User: The target is the N-terminal cyclin domain of human Cyclin-T2: FFTREQLENTPSRRCGVEADKELSCRQQAANLIQEMGQRLNVSQLTINTAIVYMHRFYMHHSFTKFNKNIISSTALFLAAKVEEQARKLEHVIKVAHACLHPLEPLLDTKCDAYLQQTQELVILETIMLQTLGFEI

The starting binder is a nanobody: EVQLVESGGGLVQPGGSLRLSCAASGFTFSTSDVIGWVRRAPGKGEELVARIYLIVGGTSYADSVKGRFTISADISKNTAYLQMNSLRVEDTAVYYCAKLKSYMFYDGDGETYWGQGTLVTVSS

Co-folded model of the target and the binder:
């Protein structure tokens, strides 16, 4: 857990994000991770680990730079692997799309947008591993 | 005033090589930028041939050019490159440099920037 004092000295705050806006972004990301994790049928332990990864990521990076929706998916994908509940990248992306766009058609996994999201999530996983200090 | 300026196009024989350059003007590349090369051949739509993610240097390529084309960038020179080897007649096109959207970044540029294009002709 992060203290209130730690949350007042984040990269987002230094980039001009107001305290209440940053807390709202953190809550939105945590809620999204919870919803995706339930749909992916991972344990609450895995979900909680992913939420911790998201919070730790945004102690080093600003919400003004990295899209919280994609970081949420990345954190969950990584946490699932760490907690031995790995899910296929395709499934994580499809579930994320369904959570974020519930009134839209299901994501076509043969389209360029899906392929781009696949590559970008892998790039973000690498950045997250580096941010969290995982040995490779 | 914000521009991407392509250069290096020309006439080349099949099997030859060309190196395209893309210089940013009126802005500087940042690590959150994604740069691509898009080509338009006569009678065909646009094809994204290569993409580079400046944050980590990650690249992707269209199947039609994998193993033959290499995208790179030098942020300090504010320039991206496309090395085109083993050129084929079907590579004939106008090549555009573009600053592309990405799903990774919140404040990524909301607009895609395109250059004016440089013509590459591959013929005997």

Where do they meet?

Advisor: Numbering sequentially along each chain, the nanobody's CDR2 and CDR3 loops cover a helical stretch of the target from Q116 to I127 and a target loop around T64 to N67. Every structure here is modelled, and every binding outcome is a prediction drawn from that model rather than a measurement.

User: What does the swap T59L in CDR2 do?

Advisor: Predicted affinity holds about level, so the start remains the running best. Both residues hydrogen-bond to target Q119 through the backbone, which may explain the tolerance.

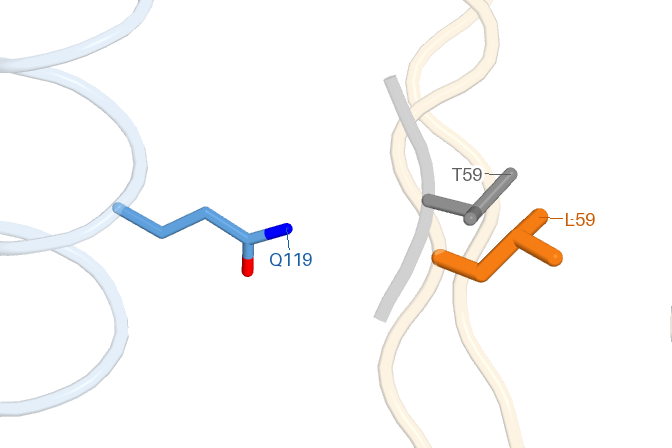
T59L beside target Q119, with the old side chain gray, the new one orange and the target blue. Only one of the repeated predictions is pictured each time, with dashes for its possible hydrogen bonds; the description keeps to bonds found in a majority of the models.

User: And Y103L in CDR3?

Advisor: Computed binding goes down. Tyrosine lies against target I70, Q116, Q117 and E120. Leucine keeps the backbone bond to E120 and adds one to target N67, but packs against only the glutamines, suggesting that the ring's breadth matters.

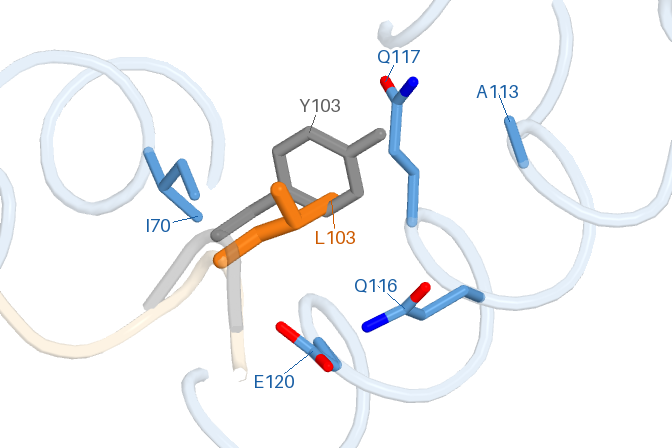
Y103L among target I70, A113, Q116, Q117 and E120.

User: What about T59H?

Advisor: This variant comes out slightly behind in the prediction. The backbone bond to target Q119 survives, and neighbouring contacts shift much as with leucine, so they don't explain the dip.

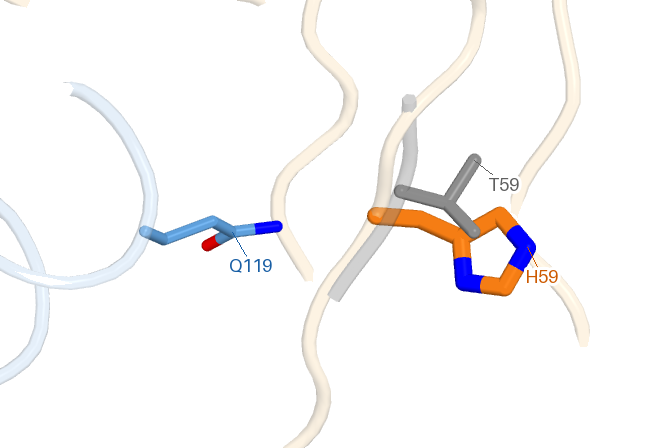
T59H next to target Q119.

User: How does Y53H in CDR2 fare?

Advisor: Predicted affinity falls. Tyrosine spans target Q119, E120 and I123 and hydrogen-bonds to E120. Histidine retains only the E120 contacts, and the nanobody sits differently. The smaller ring probably covers too little of the helix.

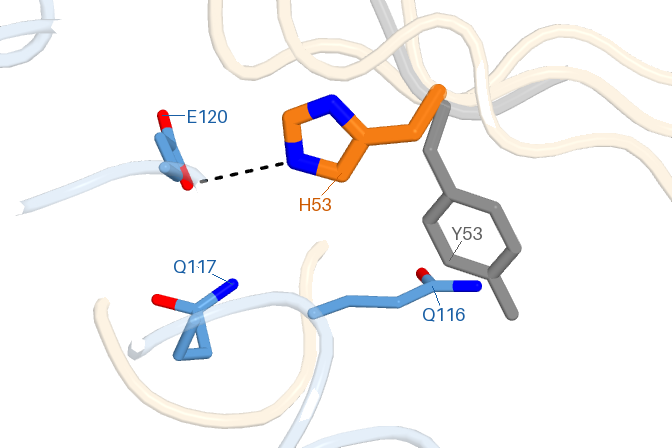
Y53H with target Q116, Q117 and E120, the old binder laid onto the new pose.

User: What happens with F105Q in CDR3?

Advisor: Computed binding is essentially unchanged, and the swap isn't kept. Phenylalanine rests on target K65 and F66, whereas glutamine only grazes K65 and N67. New contacts elsewhere, including a salt bridge from binder R51 to target D112, may compensate.

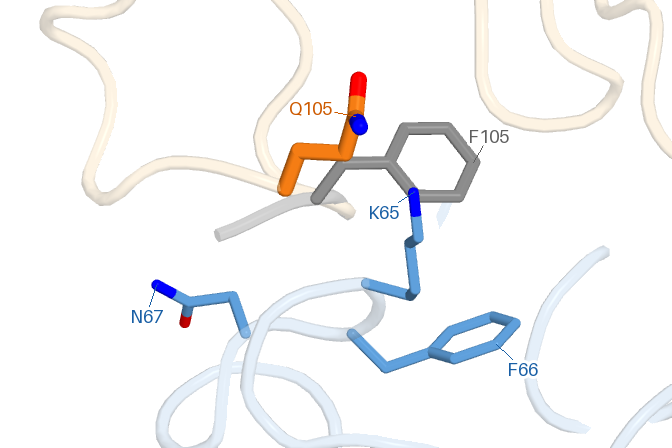
F105Q near target K65, F66 and N67.

User: And R51N with T59Y, both in CDR2?

Advisor: The pair comes out far behind in the prediction. Binder R51 leans on target Q116 and binder T59 bonds to target Q119, but the variant cannot be placed reliably. Neither swap can be blamed alone.

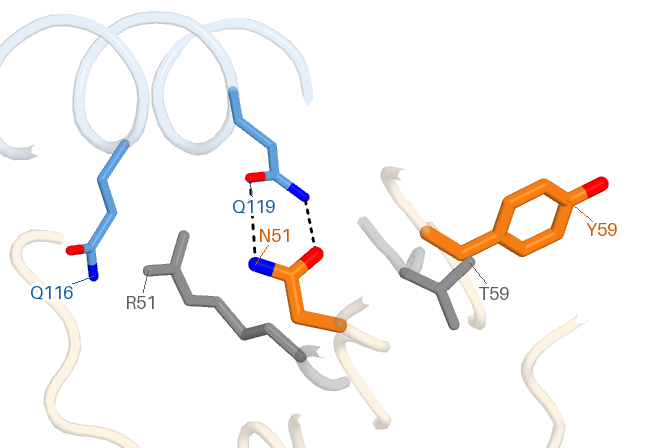
R51N and T59Y with target Q116 and Q119.

User: What does Y106P do in CDR3?

Advisor: Predicted affinity rises, making this the running best. Tyrosine touches target T64 and shares a backbone hydrogen bond with K65. Proline, which has no backbone NH, loses that bond but nestles against target T64, K65, F66 and N67. Its ring may also hold CDR3 in a shape that suits this loop.

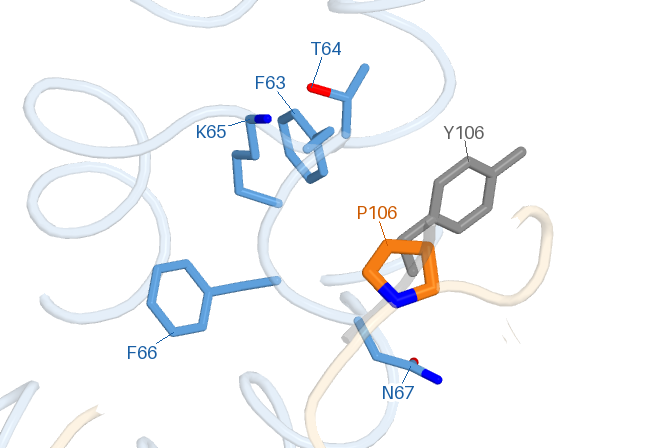
Y106P against target F63 through N67.

User: With that proline carried forward, what about K101G in CDR3?

Advisor: Computed binding goes down sharply. Lysine bonds to target Q116 through the backbone, yet the glycine variant has no dependable placement. Glycine's flexibility might unsettle the loop that presents this bond.

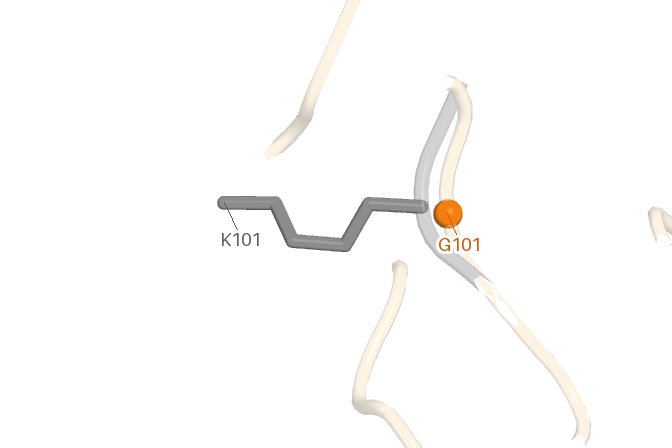
K101G, with the old binder laid onto the new pose.

User: And M104Y, also in CDR3?

Advisor: Predicted affinity falls steeply. Methionine fits against target E120, I123 and L124, while its backbone bonds to N67 and E120. Tyrosine leaves the pose uncertain; a rigid ring may not fit where a slender, flexible chain does.

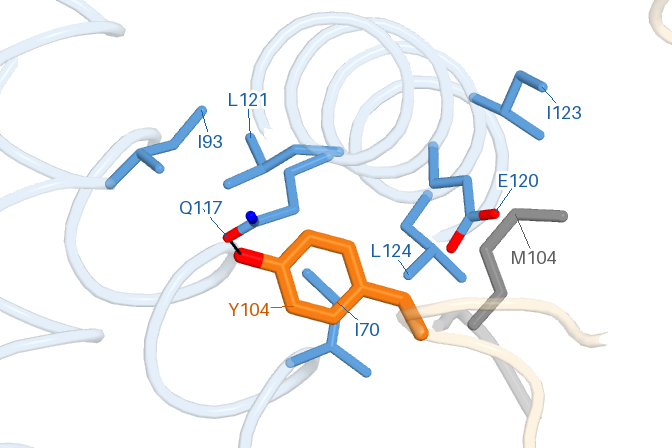
M104Y amid target I70, I93, E120, I123 and L124.

User: How about Y103R?

Advisor: It comes out behind in the prediction. Arginine reaches target I70 and makes a backbone bond to N67, but gives up tyrosine's packing on Q116, Q117 and E120. Binder positions 103 and 104 both lose their backbone bonds to target E120. As with leucine, the replacement seems to cover the helix less well.

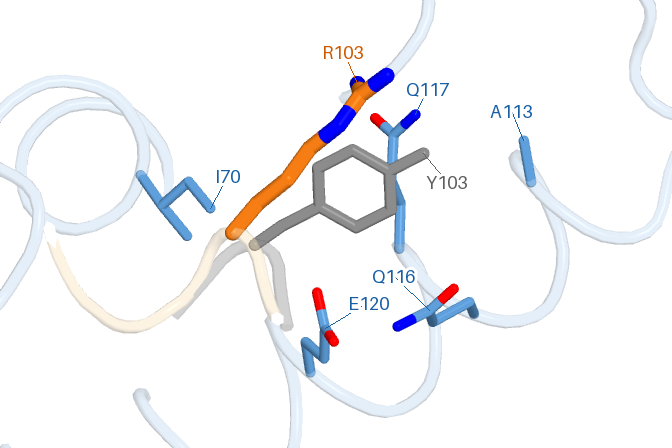
Y103R with target I70, A113, Q116, Q117 and E120.

User: What comes of F105S?

Advisor: Computed binding goes down slightly. Packing on target F66 gives way to a backbone bond to N67, and CDR2 loses contacts with target Q116 and Q119. Since glutamine is tolerated here, the ring itself appears dispensable.

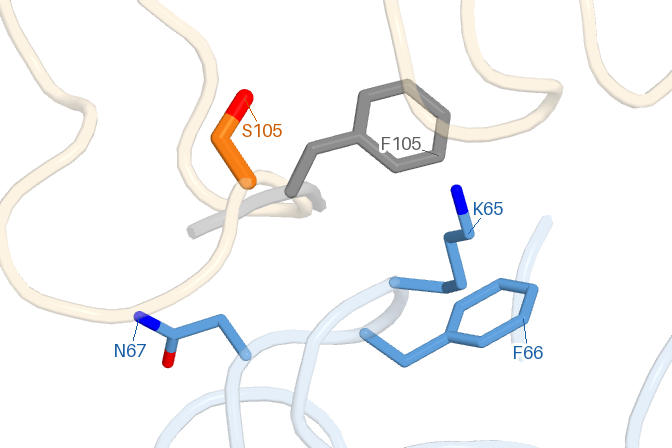
F105S beside target K65, F66 and N67.

User: And Y53F together with M104F?

Advisor: This variant lands far behind in the prediction, with no trustworthy pose. Y53F removes the hydroxyl that can bond to target E120, while M104F puts a ring where methionine meets target I123 and L124. Their effects can't be separated.

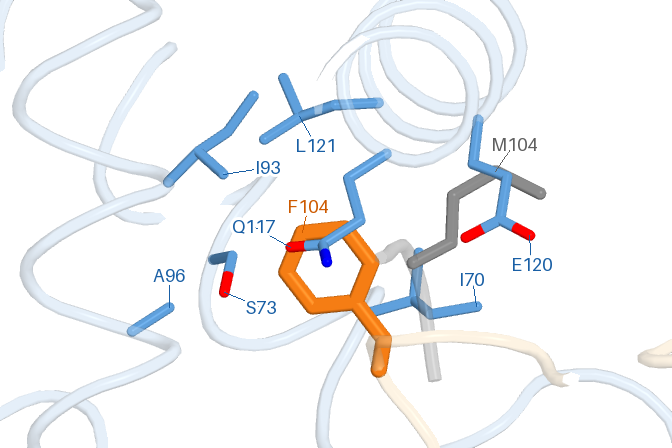
M104F near target I70, I93, E120 and L121, the old binder laid onto the new pose.

User: What does T31D in CDR1 do?

Advisor: Computed binding goes up, and the swap joins the running best. Threonine has no lasting contact with the target, whereas aspartate forms a salt bridge with target K65. Pairing opposite charges there probably accounts for the gain.

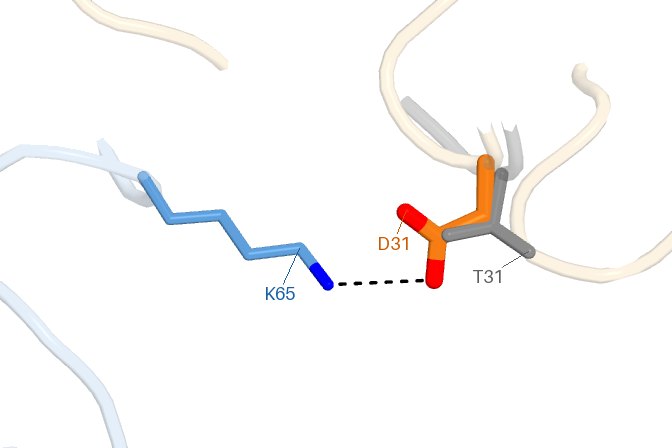
T31D beside target K65.

User: How about V56N in CDR2 with G108S in CDR3?

Advisor: The pair comes out slightly ahead in the prediction, and both are carried forward. Valine touches target I123 and I127, asparagine only I123. Binder position 108 makes no steady contact either way, so the contacts leave this gain unexplained.

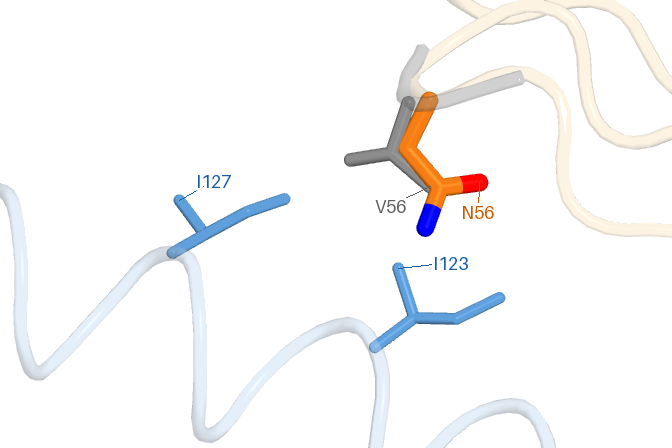
V56N with target I123 and I127.

User: What about M104L with P106Y?

Advisor: Predicted affinity falls a long way. Leucine keeps methionine's backbone bonds and its contact with target L124, but no longer packs against E120 or I123. Tyrosine regains the backbone bond to target K65 while losing most of proline's loop packing. Both swaps plausibly contribute.

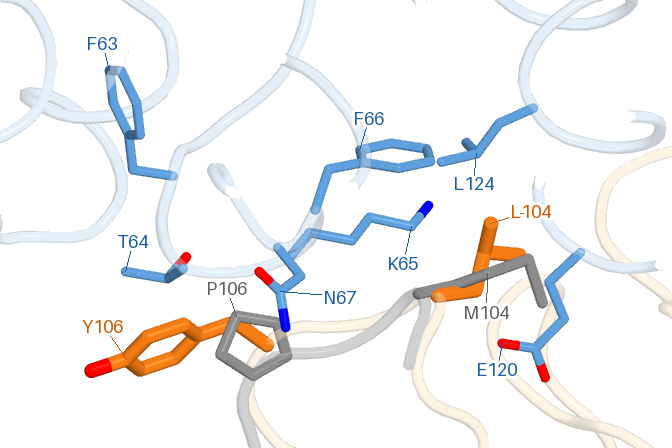
M104L and P106Y with target F63 through N67, E120 and L124.

User: And reverting N56V alone?

Advisor: The prediction is about even, so asparagine stays. Valine recovers contact with target I127 to no clear benefit. That makes it doubtful that asparagine alone explains the earlier slight gain.

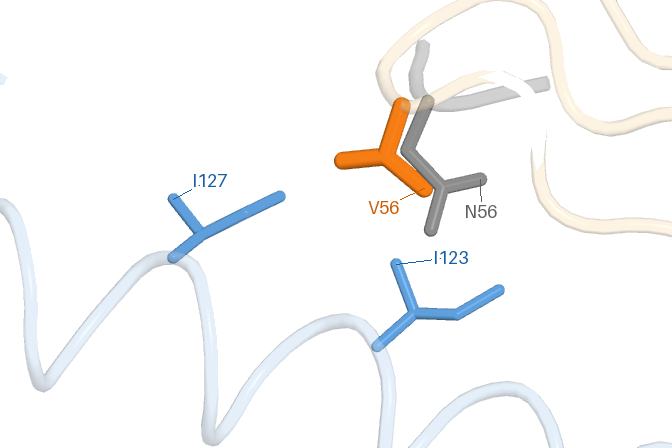
N56V near target I123 and I127.

User: What happens when D31E accompanies P106Y?

Advisor: Computed binding goes down. The longer glutamate only brushes target K65, losing the salt bridge. Tyrosine here packs broadly along the target loop and hydrogen-bonds to K65, N67 and K68, so added contacts don't ensure a gain. The lost bridge, the loss of proline's rigidity or both could be responsible.

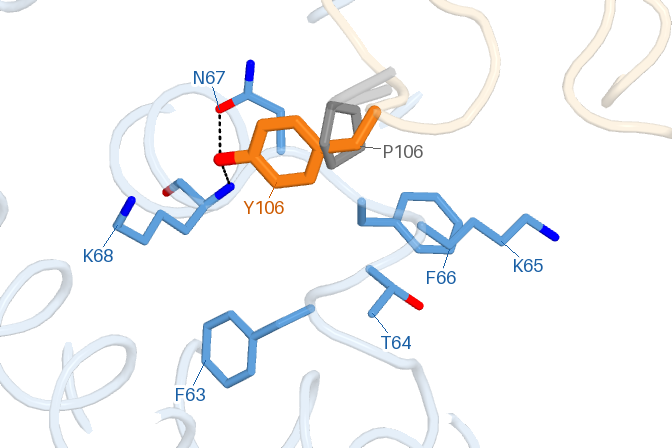
P106Y along target F63 through K68.

User: And M104R?

Advisor: Predicted affinity falls heavily, and no reliable pose emerges. Arginine likely brings too much length and charge to methionine's spot against target I123 and L124, despite the acidic E120 nearby.

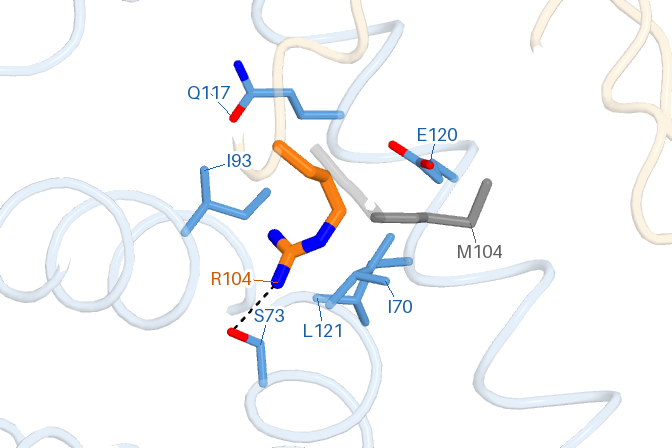
M104R among target I70, I93, E120 and L121, the old binder laid onto the new pose.

User: What about Y53F with M104Y?

Advisor: Together they come out far behind in the prediction. The original residues both engage target E120 and I123, while the variant's placement is uncertain. M104Y is already very costly alone, so this says little about Y53F.

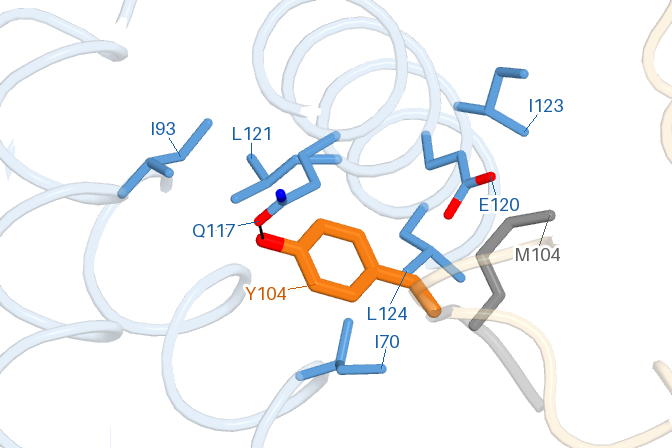
M104Y with target I70, I93, E120, I123 and L124.

User: Which design is best overall?

Advisor: The one carrying T31D, V56N, Y106P and G108S, which comes out far ahead of the start in the prediction and has a confidently modelled interface: EVQLVESGGGLVQPGGSLRLSCAASGFTFSDSDVIGWVRRAPGKGEELVARIYLINGGTSYADSVKGRFTISADISKNTAYLQMNSLRVEDTAVYYCAKLKSYMFPDSDGETYWGQGTLVTVSS

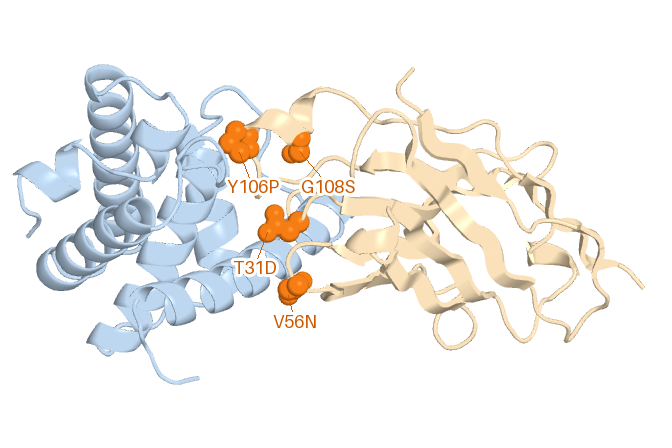
The final complex, with the target pale blue, the binder pale orange and side chains that differ from the start as orange spheres.

User: So what does this target want from a binder?

Advisor: Against the target helix, the predictions favor tyrosines at binder positions 53 and 103 and a flexible, nonpolar methionine at 104, all converging on target E120. Against the target loop, they favor proline at binder 106 and an aspartate at 31 that pairs with target K65. Binder positions 56 and 105 are more forgiving, as is 59 when changed alone.

They disfavor tyrosine or arginine at binder 104, glycine at 101, histidine at 53, and leucine or arginine at 103. Phenylalanine or leucine at 104 and asparagine at 51 also look risky, though that evidence comes only from paired swaps.